# Fitting a minibinder to the helical face of a globin

How do you cover an oily patch of protein when charged and polar groups lie all around it? Nonpolar side chains gain from being buried, while polar ones give up water reluctantly and need a partner in return. The target here, a globin from Alphaproteobacteria, poses this problem on a helical surface that mixes aromatic and aliphatic residues with arginine, lysine and amides.

Target sequence: MTGELPVDPYEQSNANAGAAPYDSAKLVADFGGREGIARIAARTVDLSEADPRIADIFAAHDMVRLKRTLGEQFCFLLGAGCDYTGRDMRSAHAEMGVTKADLNALVENLQRAMGEAGVPFSSQYRLLAKLAPMSRDVVVR

Starting minibinder, 88 residues: DDDDDWALAFFKRFARRMLKEFKEYLKKNTSPDNSELVKEFLEALRALLDALEDFDDSDDDLDDEDYKKLKKMLDKAVEILDKIKEKN

Computed backbone of the complex, before any changes:
């Protein structure tokens, strides 16, 4: 994909997304389909890059790749039918030094992005509930 | 507090949001009586809040079984809230 930096090879699998997907057409529609999901993921990254609490973590990443793989993750988890092509959660966050506070800021930015898009509360919960157990692979200490 | 397990903080945050959503729903849409669904929701929310307080007092991090227990309680409460909102 144009604009992305090369990465070392790794084994791709939808299991790398970190959880099994939902199977609910309503949930996908509440997020605005694949296109709406991609917009929410990109907005979360934009908010986080501008957020002084966590900007350093995001500024060190390939933003084009991050937006794409985050969008794929959400799309897969929500059951919209995308393949997730990124690394597993532990490998993707290795050596980043993510703290509980960093993760809290990310969740706030994701919730803001979903709210701006008009995602109903219960649908916001469903995505966050898939992501929450992954904190054990993401947070250092 | 700052030393809480992140998963515990997540459940506490979502319980508070769920209560806010319910209060806002009641301002706009009132069931004609003490519907069984409203009673079931409040019981589920109380059970969740009690469990969260118990874990908060223990100082232990949540293990996988603790997380599954809290998630089941939260899932139940969210499901009932959806039913209330969709029934009206």
């Amino acid at each position: 994909m144009t604009g992305e930096l090369p990465v070392d090879p790794y084994e791709q699998s939808n299991a790398n997304a970190g959880a099994a997907p939902y199977d609910s057409a309503k949930l996908v529609a509440d997020f605005g389909g694949r296109e709406g999901i991609a917009r929410i993921a990109a907005r979360t990254v934009d908010l986080s890059e501008a957020d002084p609490r966590i900007a350093d973590i995001f500024a060190a990443h390939d933003m084009v790749r991050l937006k794409r793989t985050l969008g794929e993750q959400f799309c897969f988890l929500l059951g919209a039918g995308c393949d997730y092509t990124g690394r597993d959660m532990r490998s993707a966050h290795a050596e980043m030094g993510v703290t509980k506070a960093d993760l809290n800021a990310l969740v706030e930015n994701l919730q803001r992005a979903m709210g701006e898009a008009g995602v109903p509360f219960s649908s916001q919960y469903r995505l966050l509930a898939k992501l929450a157990p992954m904190s054990r692979d993401v947070v250092v200490r | 507090d700052d030393d809480d397990d992140w998963a515990l903080a997540f459940f506490k945050r979502f319980a508070r949001r769920m209560l806010k959503e319910f209060k806002e729903y009641l301002k706009k849409n009132t069931s004609p009586d003490n519907s069984e669904l409203v009673k079931e929701f409040l019981e589920a929310l109380r059970a969740l809040l009690d469990a969260l307080e118990d874990f908060d007092d223990s100082d232990d991090d949540l293990d996988d079984e603790d997380y599954k227990k809290l998630k089941k309680m939260l899932d139940k409460a969210v499901e009932i809230l959806d039913k209330i909102k969709e029934k009206n």

All structures and binding effects described here are computed predictions, not measurements.

At the start, the binder's helix 1 lays Trp6, Phe10 and Phe14 along a target surface that includes Leu103, Val107, Leu128 and Phe121. Helix 3 runs past the target's Pro133, Tyr125 and Ser122. Each round alters the best design so far, called the template, and is compared with it. Changes always refer to the binder.

## Helix 1 and the loop leading into it

Problem: What happens when R17Q replaces a charged side chain in helix 1 with a neutral amide?

Solution: The change is predicted to be helpful and enters the template. Arg17 rests against the target's Phe121; Gln17 keeps that contact and adds a hydrogen bond to the target's Gln111. An amide can both donate and accept hydrogen bonds, which may suit this border between polar and nonpolar surface.

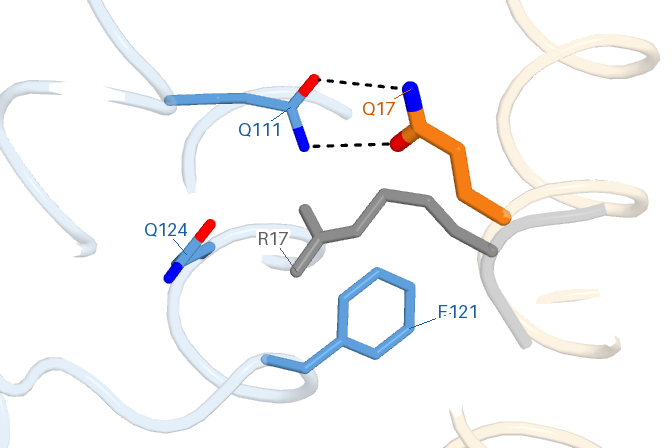
R17Q, with the old side chain in gray, the new one in orange, and target residues Gln111, Phe121 and Gln124 in blue. Throughout, dashed lines are the polar contacts of just the one model drawn; the description keeps to bonds found in a majority of the models.

Problem: How does the design fare with D5S/R13L, which removes charges from the opening loop and helix 1?

Solution: It comes out far behind in the prediction, and the template stands. In the template, Asp5 forms a salt bridge with the target's Arg136, and Arg13 hydrogen-bonds to the target's Asn104. Neither replacement can make the same interaction, but the variant cannot be placed reliably on the target, so the cause stays uncertain.

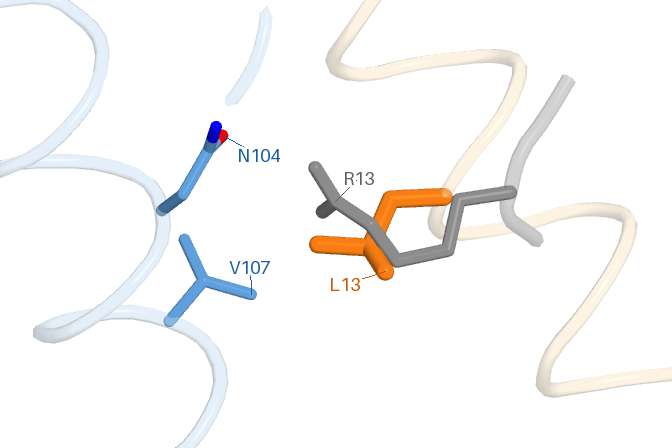
R13L beside target residues Asn104 and Val107.

Problem: What does F14M do, trading a rigid ring in helix 1 for a flexible chain?

Solution: It is predicted to strengthen binding greatly and is carried forward. In the template, Phe14 meets the target's Phe121 and Tyr125, whereas Met14 also reaches Leu128. The binder's Phe10 gains contact with the target's Tyr125, while the binder's Lys71 leaves the target's Ala129. Methionine may bend to fit this hydrophobic surface and let its neighbor settle more closely.

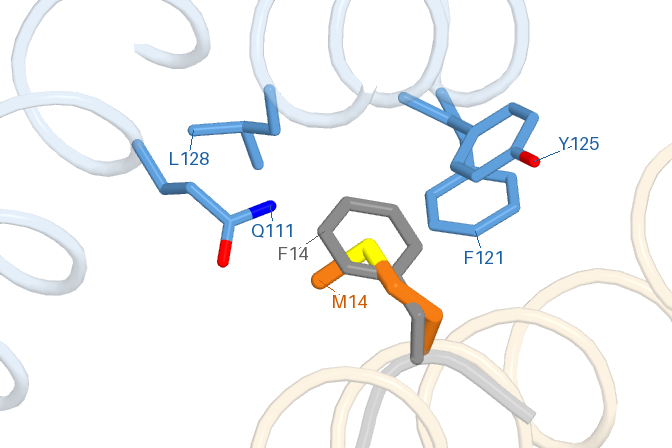
F14M among target residues Phe121, Tyr125 and Leu128.

Problem: And if A7E/A9E turns two alanines of helix 1 into glutamates?

Solution: The pair comes out ahead in the prediction and joins the template. Neither alanine has a lasting target contact. Glu7 now lies against the target's Arg136 and forms a salt bridge, while Glu9 remains without a target partner. The binder's Arg13 also regains its hydrogen bond to the target's Asn104. Charge pairing is a plausible reason for the gain, though neither change is tested alone.

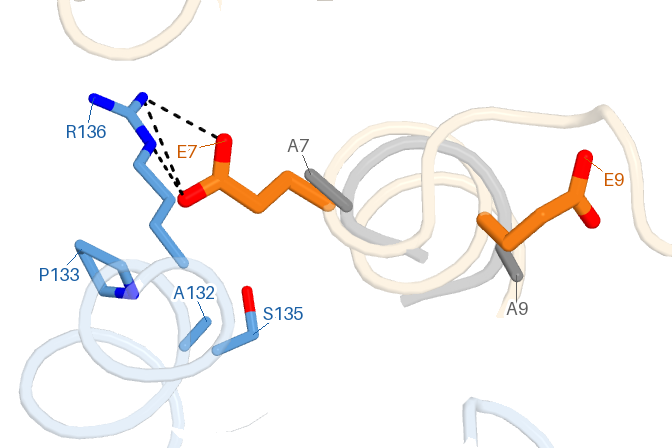
A7E/A9E with target residues Ala132, Pro133, Ser135 and Arg136.

Problem: What follows when D4Y puts an aromatic ring in the opening loop?

Solution: The change is predicted to be harmless, but brings no gain and is not kept. Like Asp4, Tyr4 hydrogen-bonds through its backbone to the target's Lys100, an interaction that needs no particular side chain. Tyr4 also leans on that lysine, apparently to little effect.

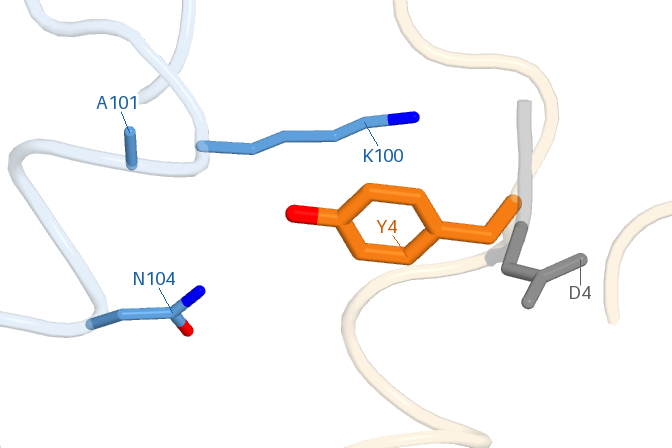
D4Y near target residues Lys100, Ala101 and Asn104.

Problem: How does helix 1 respond to F10P?

Solution: Predicted binding weakens sharply, so Phe10 stays. Its ring covers the target's Tyr125, Leu128, Ala129 and Ala132, while the proline variant has no dependable bound arrangement. Proline lacks both the broad aromatic surface and the backbone NH that a helix uses for hydrogen bonding, so packing and helix shape may both suffer.

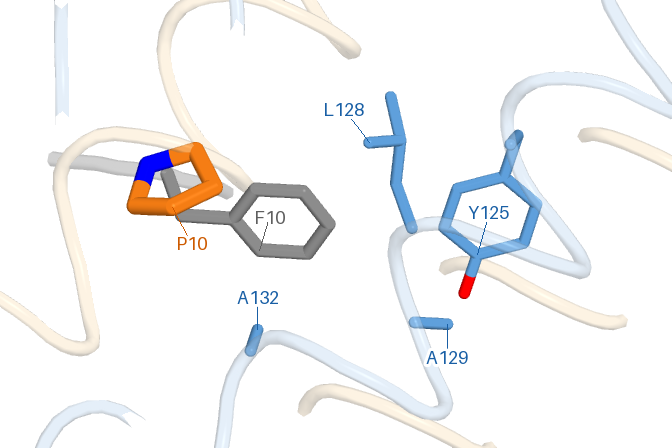
F10P, with the variant laid onto the earlier design's pose, beside target residues Tyr125, Leu128, Ala129 and Ala132.

## Where helices 1 and 3 face the target

Problem: What is the effect of D75M, which swaps an acid in helix 3 for a nonpolar chain?

Solution: It is predicted to be harmful and is dropped. Asp75 hydrogen-bonds to the target's Tyr125, whereas Met75 simply lies against Tyr125 and Arg126. Farther away, the binder's Glu7 loses its packing against the target's Arg136, and the binder's Tyr67 loses its hold on the target's Ala129 backbone and Ala132. The new nonpolar contact seems too little to repay those losses.

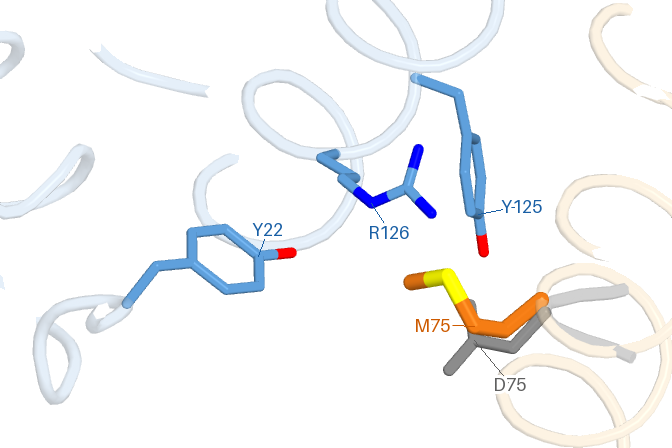
D75M with target residues Tyr22, Tyr125 and Arg126.

Problem: Where does W6V leave the design, with a small branched residue early in helix 1?

Solution: It comes out behind in the prediction, and the template keeps tryptophan. Trp6 spans the target's Lys100, Leu103, Val107, Ala132 and Ser135 and hydrogen-bonds to Asn104. Val6 reaches only Lys100, Leu103 and Ser135. Other contacts shift too: the binder's Arg13 gains a salt bridge to the target's Glu108, but the binder's Asp4 and Gln17 lose their hydrogen bonds. Valine is probably too small here, and it has no counterpart to the indole NH.

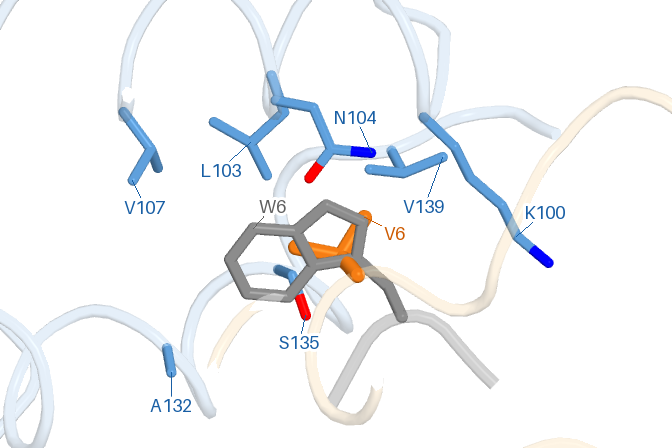
W6V among target residues including Lys100, Leu103, Asn104, Val107 and Ser135.

Problem: What comes of M14K/V78N, placing a charge in helix 1 and an amide in helix 3?

Solution: The pair is predicted to be very harmful and is discarded. Met14 sits on the target's Phe121, Tyr125 and Leu128, and Val78 on the target's Ser122 and Tyr125. No trustworthy placement emerges for the variant. Burying polar groups against this largely oily surface is probably costly, but the blame cannot be divided between the changes.

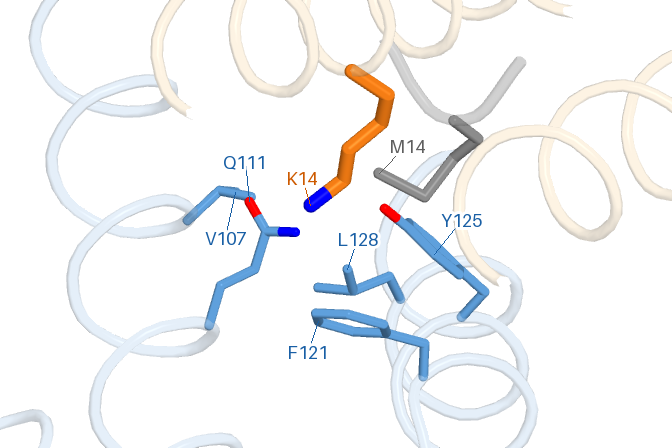
M14K with target residues including Phe121, Tyr125 and Leu128.

Problem: How does L74M/E79N, wholly within helix 3, compare with the template?

Solution: It is predicted to strengthen binding and becomes the new template. Met74 touches the target's Tyr125, as Leu74 does. Asn79 hydrogen-bonds to the target's Arg126, where Glu79 has no persistent contact, and the binder's Met14 slips off the target's Phe121. The new bond, a more adaptable fit against the tyrosine, or both could account for the gain.

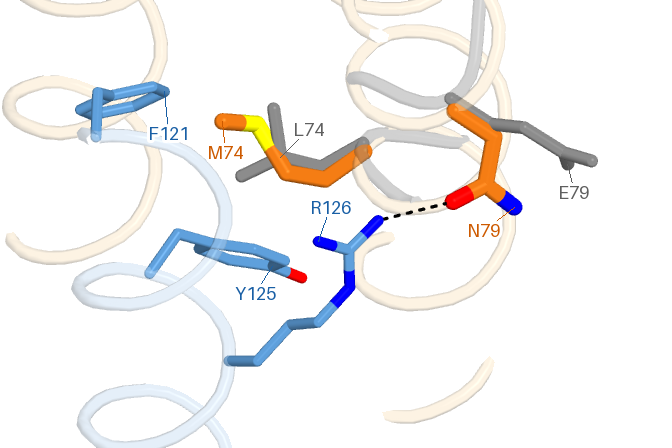
L74M/E79N beside target residues Phe121, Tyr125 and Arg126.

Problem: What if F11Y/Y67I adds a tyrosine to helix 1 and takes one from helix 3?

Solution: The prediction is about level, and the template is unchanged. Phe11 only grazes the target's Tyr125, while Tyr11 rests against it. Tyr67 hydrogen-bonds to the target's Ala129 backbone and covers Ala132 and Pro133, while Ile67 merely brushes Arg136. The binder's Glu7 also shifts its packing from the target's Arg136 to Ala132. Gains and losses may cancel, or both may be small.

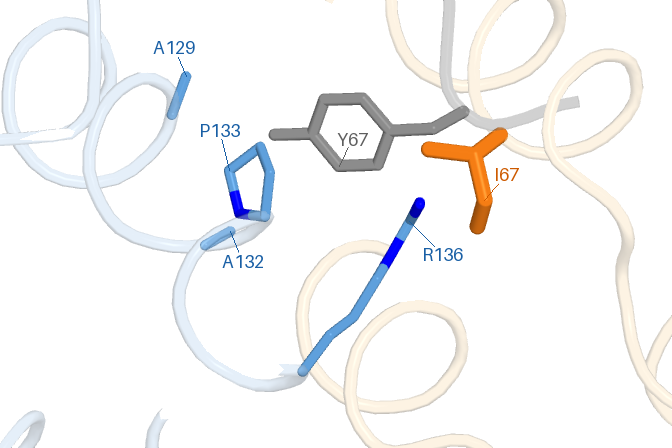
Y67I near target residues Ala129, Ala132, Pro133 and Arg136.

## The rim and the surface beyond

Problem: What does shortening a helix 1 side chain with R13N do?

Solution: It is predicted to be neutral and is not adopted. Arg13 hydrogen-bonds to the target's Asn104, and Asn13 finds no regular partner. That bond appears dispensable here, which suggests that its loss alone does not explain the D5S/R13L result on an earlier template.

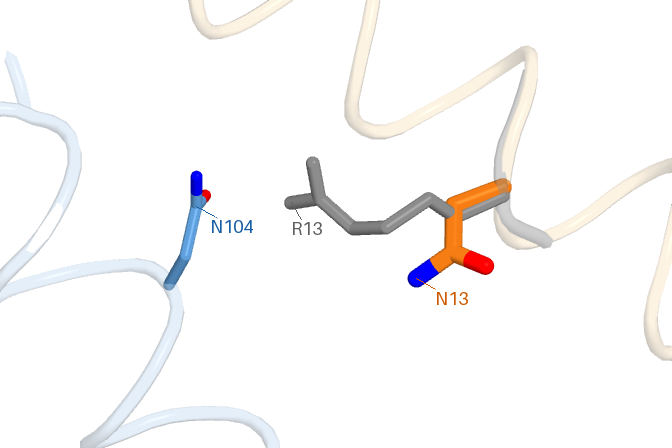
R13N and target residue Asn104.

Problem: Does E40Q, which removes a charge from helix 2, alter the outcome?

Solution: Predicted binding stays about the same, and Glu40 remains. Neither the acid nor the amide engages the target consistently, so there is probably little at stake for the interface.

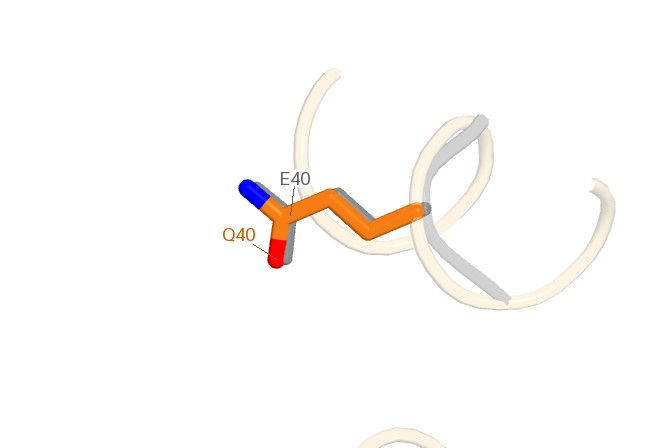
E40Q, with no target residue close enough to be drawn.

Problem: How about D64E/K68A, lengthening an acid and trimming a lysine early in helix 3?

Solution: Together they are predicted to be harmless, though the template stays as it is. Asp64 has a salt bridge to the target's Arg136 that Glu64 does not maintain, and neither Lys68 nor Ala68 holds a target contact. The bridge may be expendable because the binder's Glu7 also pairs with that arginine.

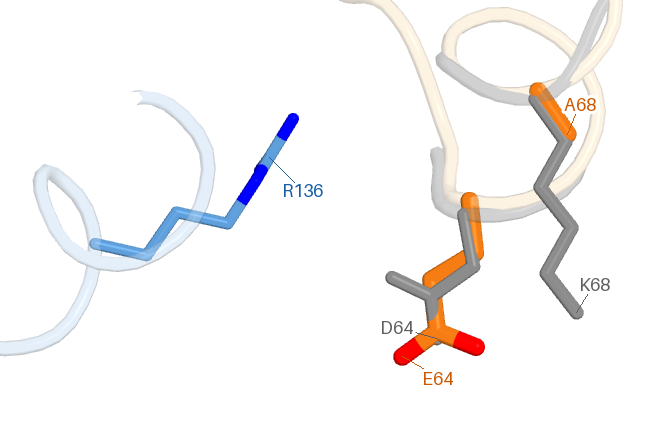
D64E/K68A with target residue Arg136.

## Along helix 1 and across to helix 3

Problem: What happens when M18L exchanges one hydrophobic residue for another in helix 1?

Solution: The variant roughly ties with the template in the prediction and is set aside. Both Met18 and Leu18 lie against the target's Phe121, and the binder's Met14 regains contact with that ring. Either nonpolar chain seems adequate here.

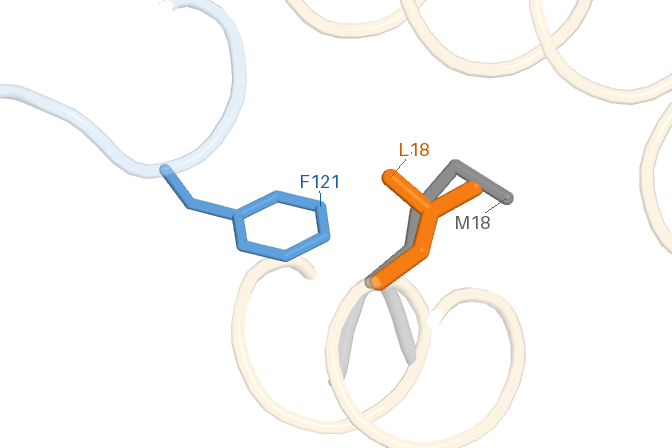
M18L beside target residue Phe121.

Problem: What does D4Y/Y25F do, combining the loop tyrosine with the removal of a hydroxyl in helix 1?

Solution: It makes no clear difference to predicted binding, and neither change is retained. Tyr4 preserves the backbone hydrogen bond to the target's Lys100, rests on that residue, and this time also hydrogen-bonds to Asn104. The binder's position 25 has no stable target contact in either form. As with D4Y alone, extra contacts in the loop do not yield a better design.

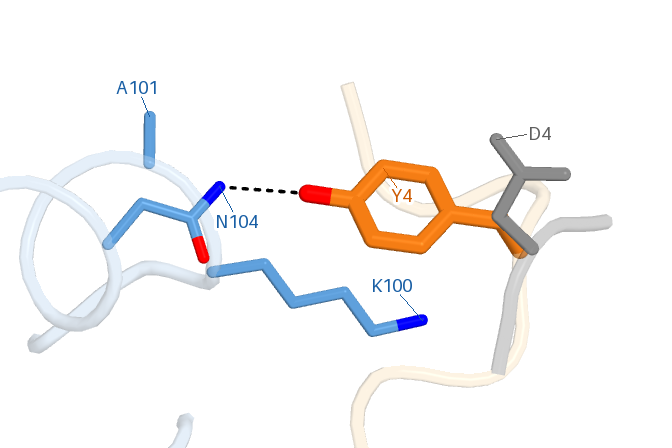
D4Y with target residues Lys100, Ala101 and Asn104.

Problem: How does F10I/D82E fare, with a branched chain in helix 1 and a longer acid in helix 3?

Solution: It is predicted to weaken binding, so the template holds. Ile10 touches the target's Val107 in place of the Tyr125, Leu128, Ala129 and Ala132 surface covered by Phe10. Glu82 keeps the bonds that Asp82 makes to the target's Ser122 and Arg126, adding packing on Ser122 and a salt bridge to the target's Lys26. The binder's Arg13 and Tyr67 lose contact with the target's Asn104 and Ala132, respectively. Losing the ring is a plausible cause, consistent with F10P, but this round does not separate the changes.

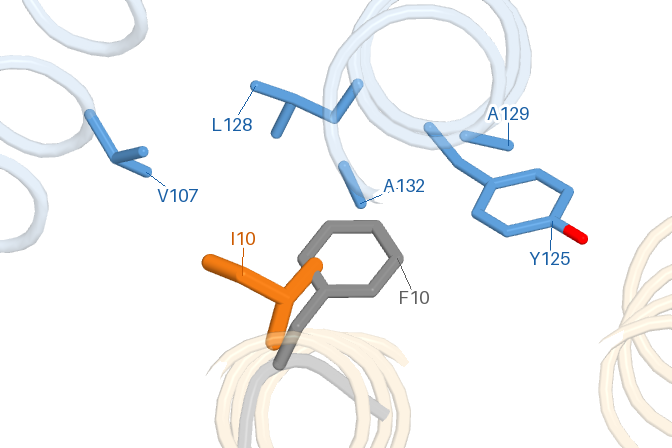
F10I among target residues Val107, Tyr125, Leu128, Ala129 and Ala132.

## The interface as a whole

The best design carries A7E/A9E/F14M/R17Q/L74M/E79N. It comes out far ahead of the start in the prediction, and its interface is modelled with confidence.

Final sequence: DDDDDWELEFFKRMARQMLKEFKEYLKKNTSPDNSELVKEFLEALRALLDALEDFDDSDDDLDDEDYKKLKKMMDKAVNILDKIKEKN

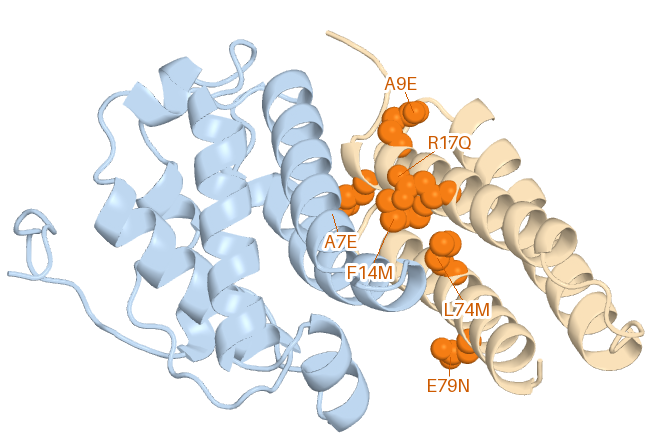
The final complex, with the target in pale blue, the binder in pale orange, and side chains that differ from the start as orange spheres.

The predictions favor a hydrophobic ridge on helix 1 with a particular shape at each position. Tryptophan at 6 spreads over the target's Leu103, Val107 and Ala132 while bonding to Asn104. Phenylalanine at 10 and a flexible methionine at 14 cover the target's Tyr125 and Leu128. Methionine or leucine serves at 18, and the best design also places nonpolar Met74 and Val78 against the target's Tyr125.

Around that ridge, the favored designs give the target's polar groups a partner: glutamine at 17 for Gln111, aspartate at 75 for Tyr125, glutamate at 7 for Arg136, and asparagine at 79 with aspartate at 82 for Arg126. The support for positions 7, 74 and 79 comes only from paired changes.

The predictions argue against shrinking Trp6 to valine, putting proline at 10, or replacing Asp75 with methionine. Paired changes also counsel caution with isoleucine at 10, polar residues at 14 and 78, and the D5S/R13L combination. Added contact does not by itself improve predicted binding; this target appears to favor well-fitted nonpolar side chains in the center, with complementary polar ones around them.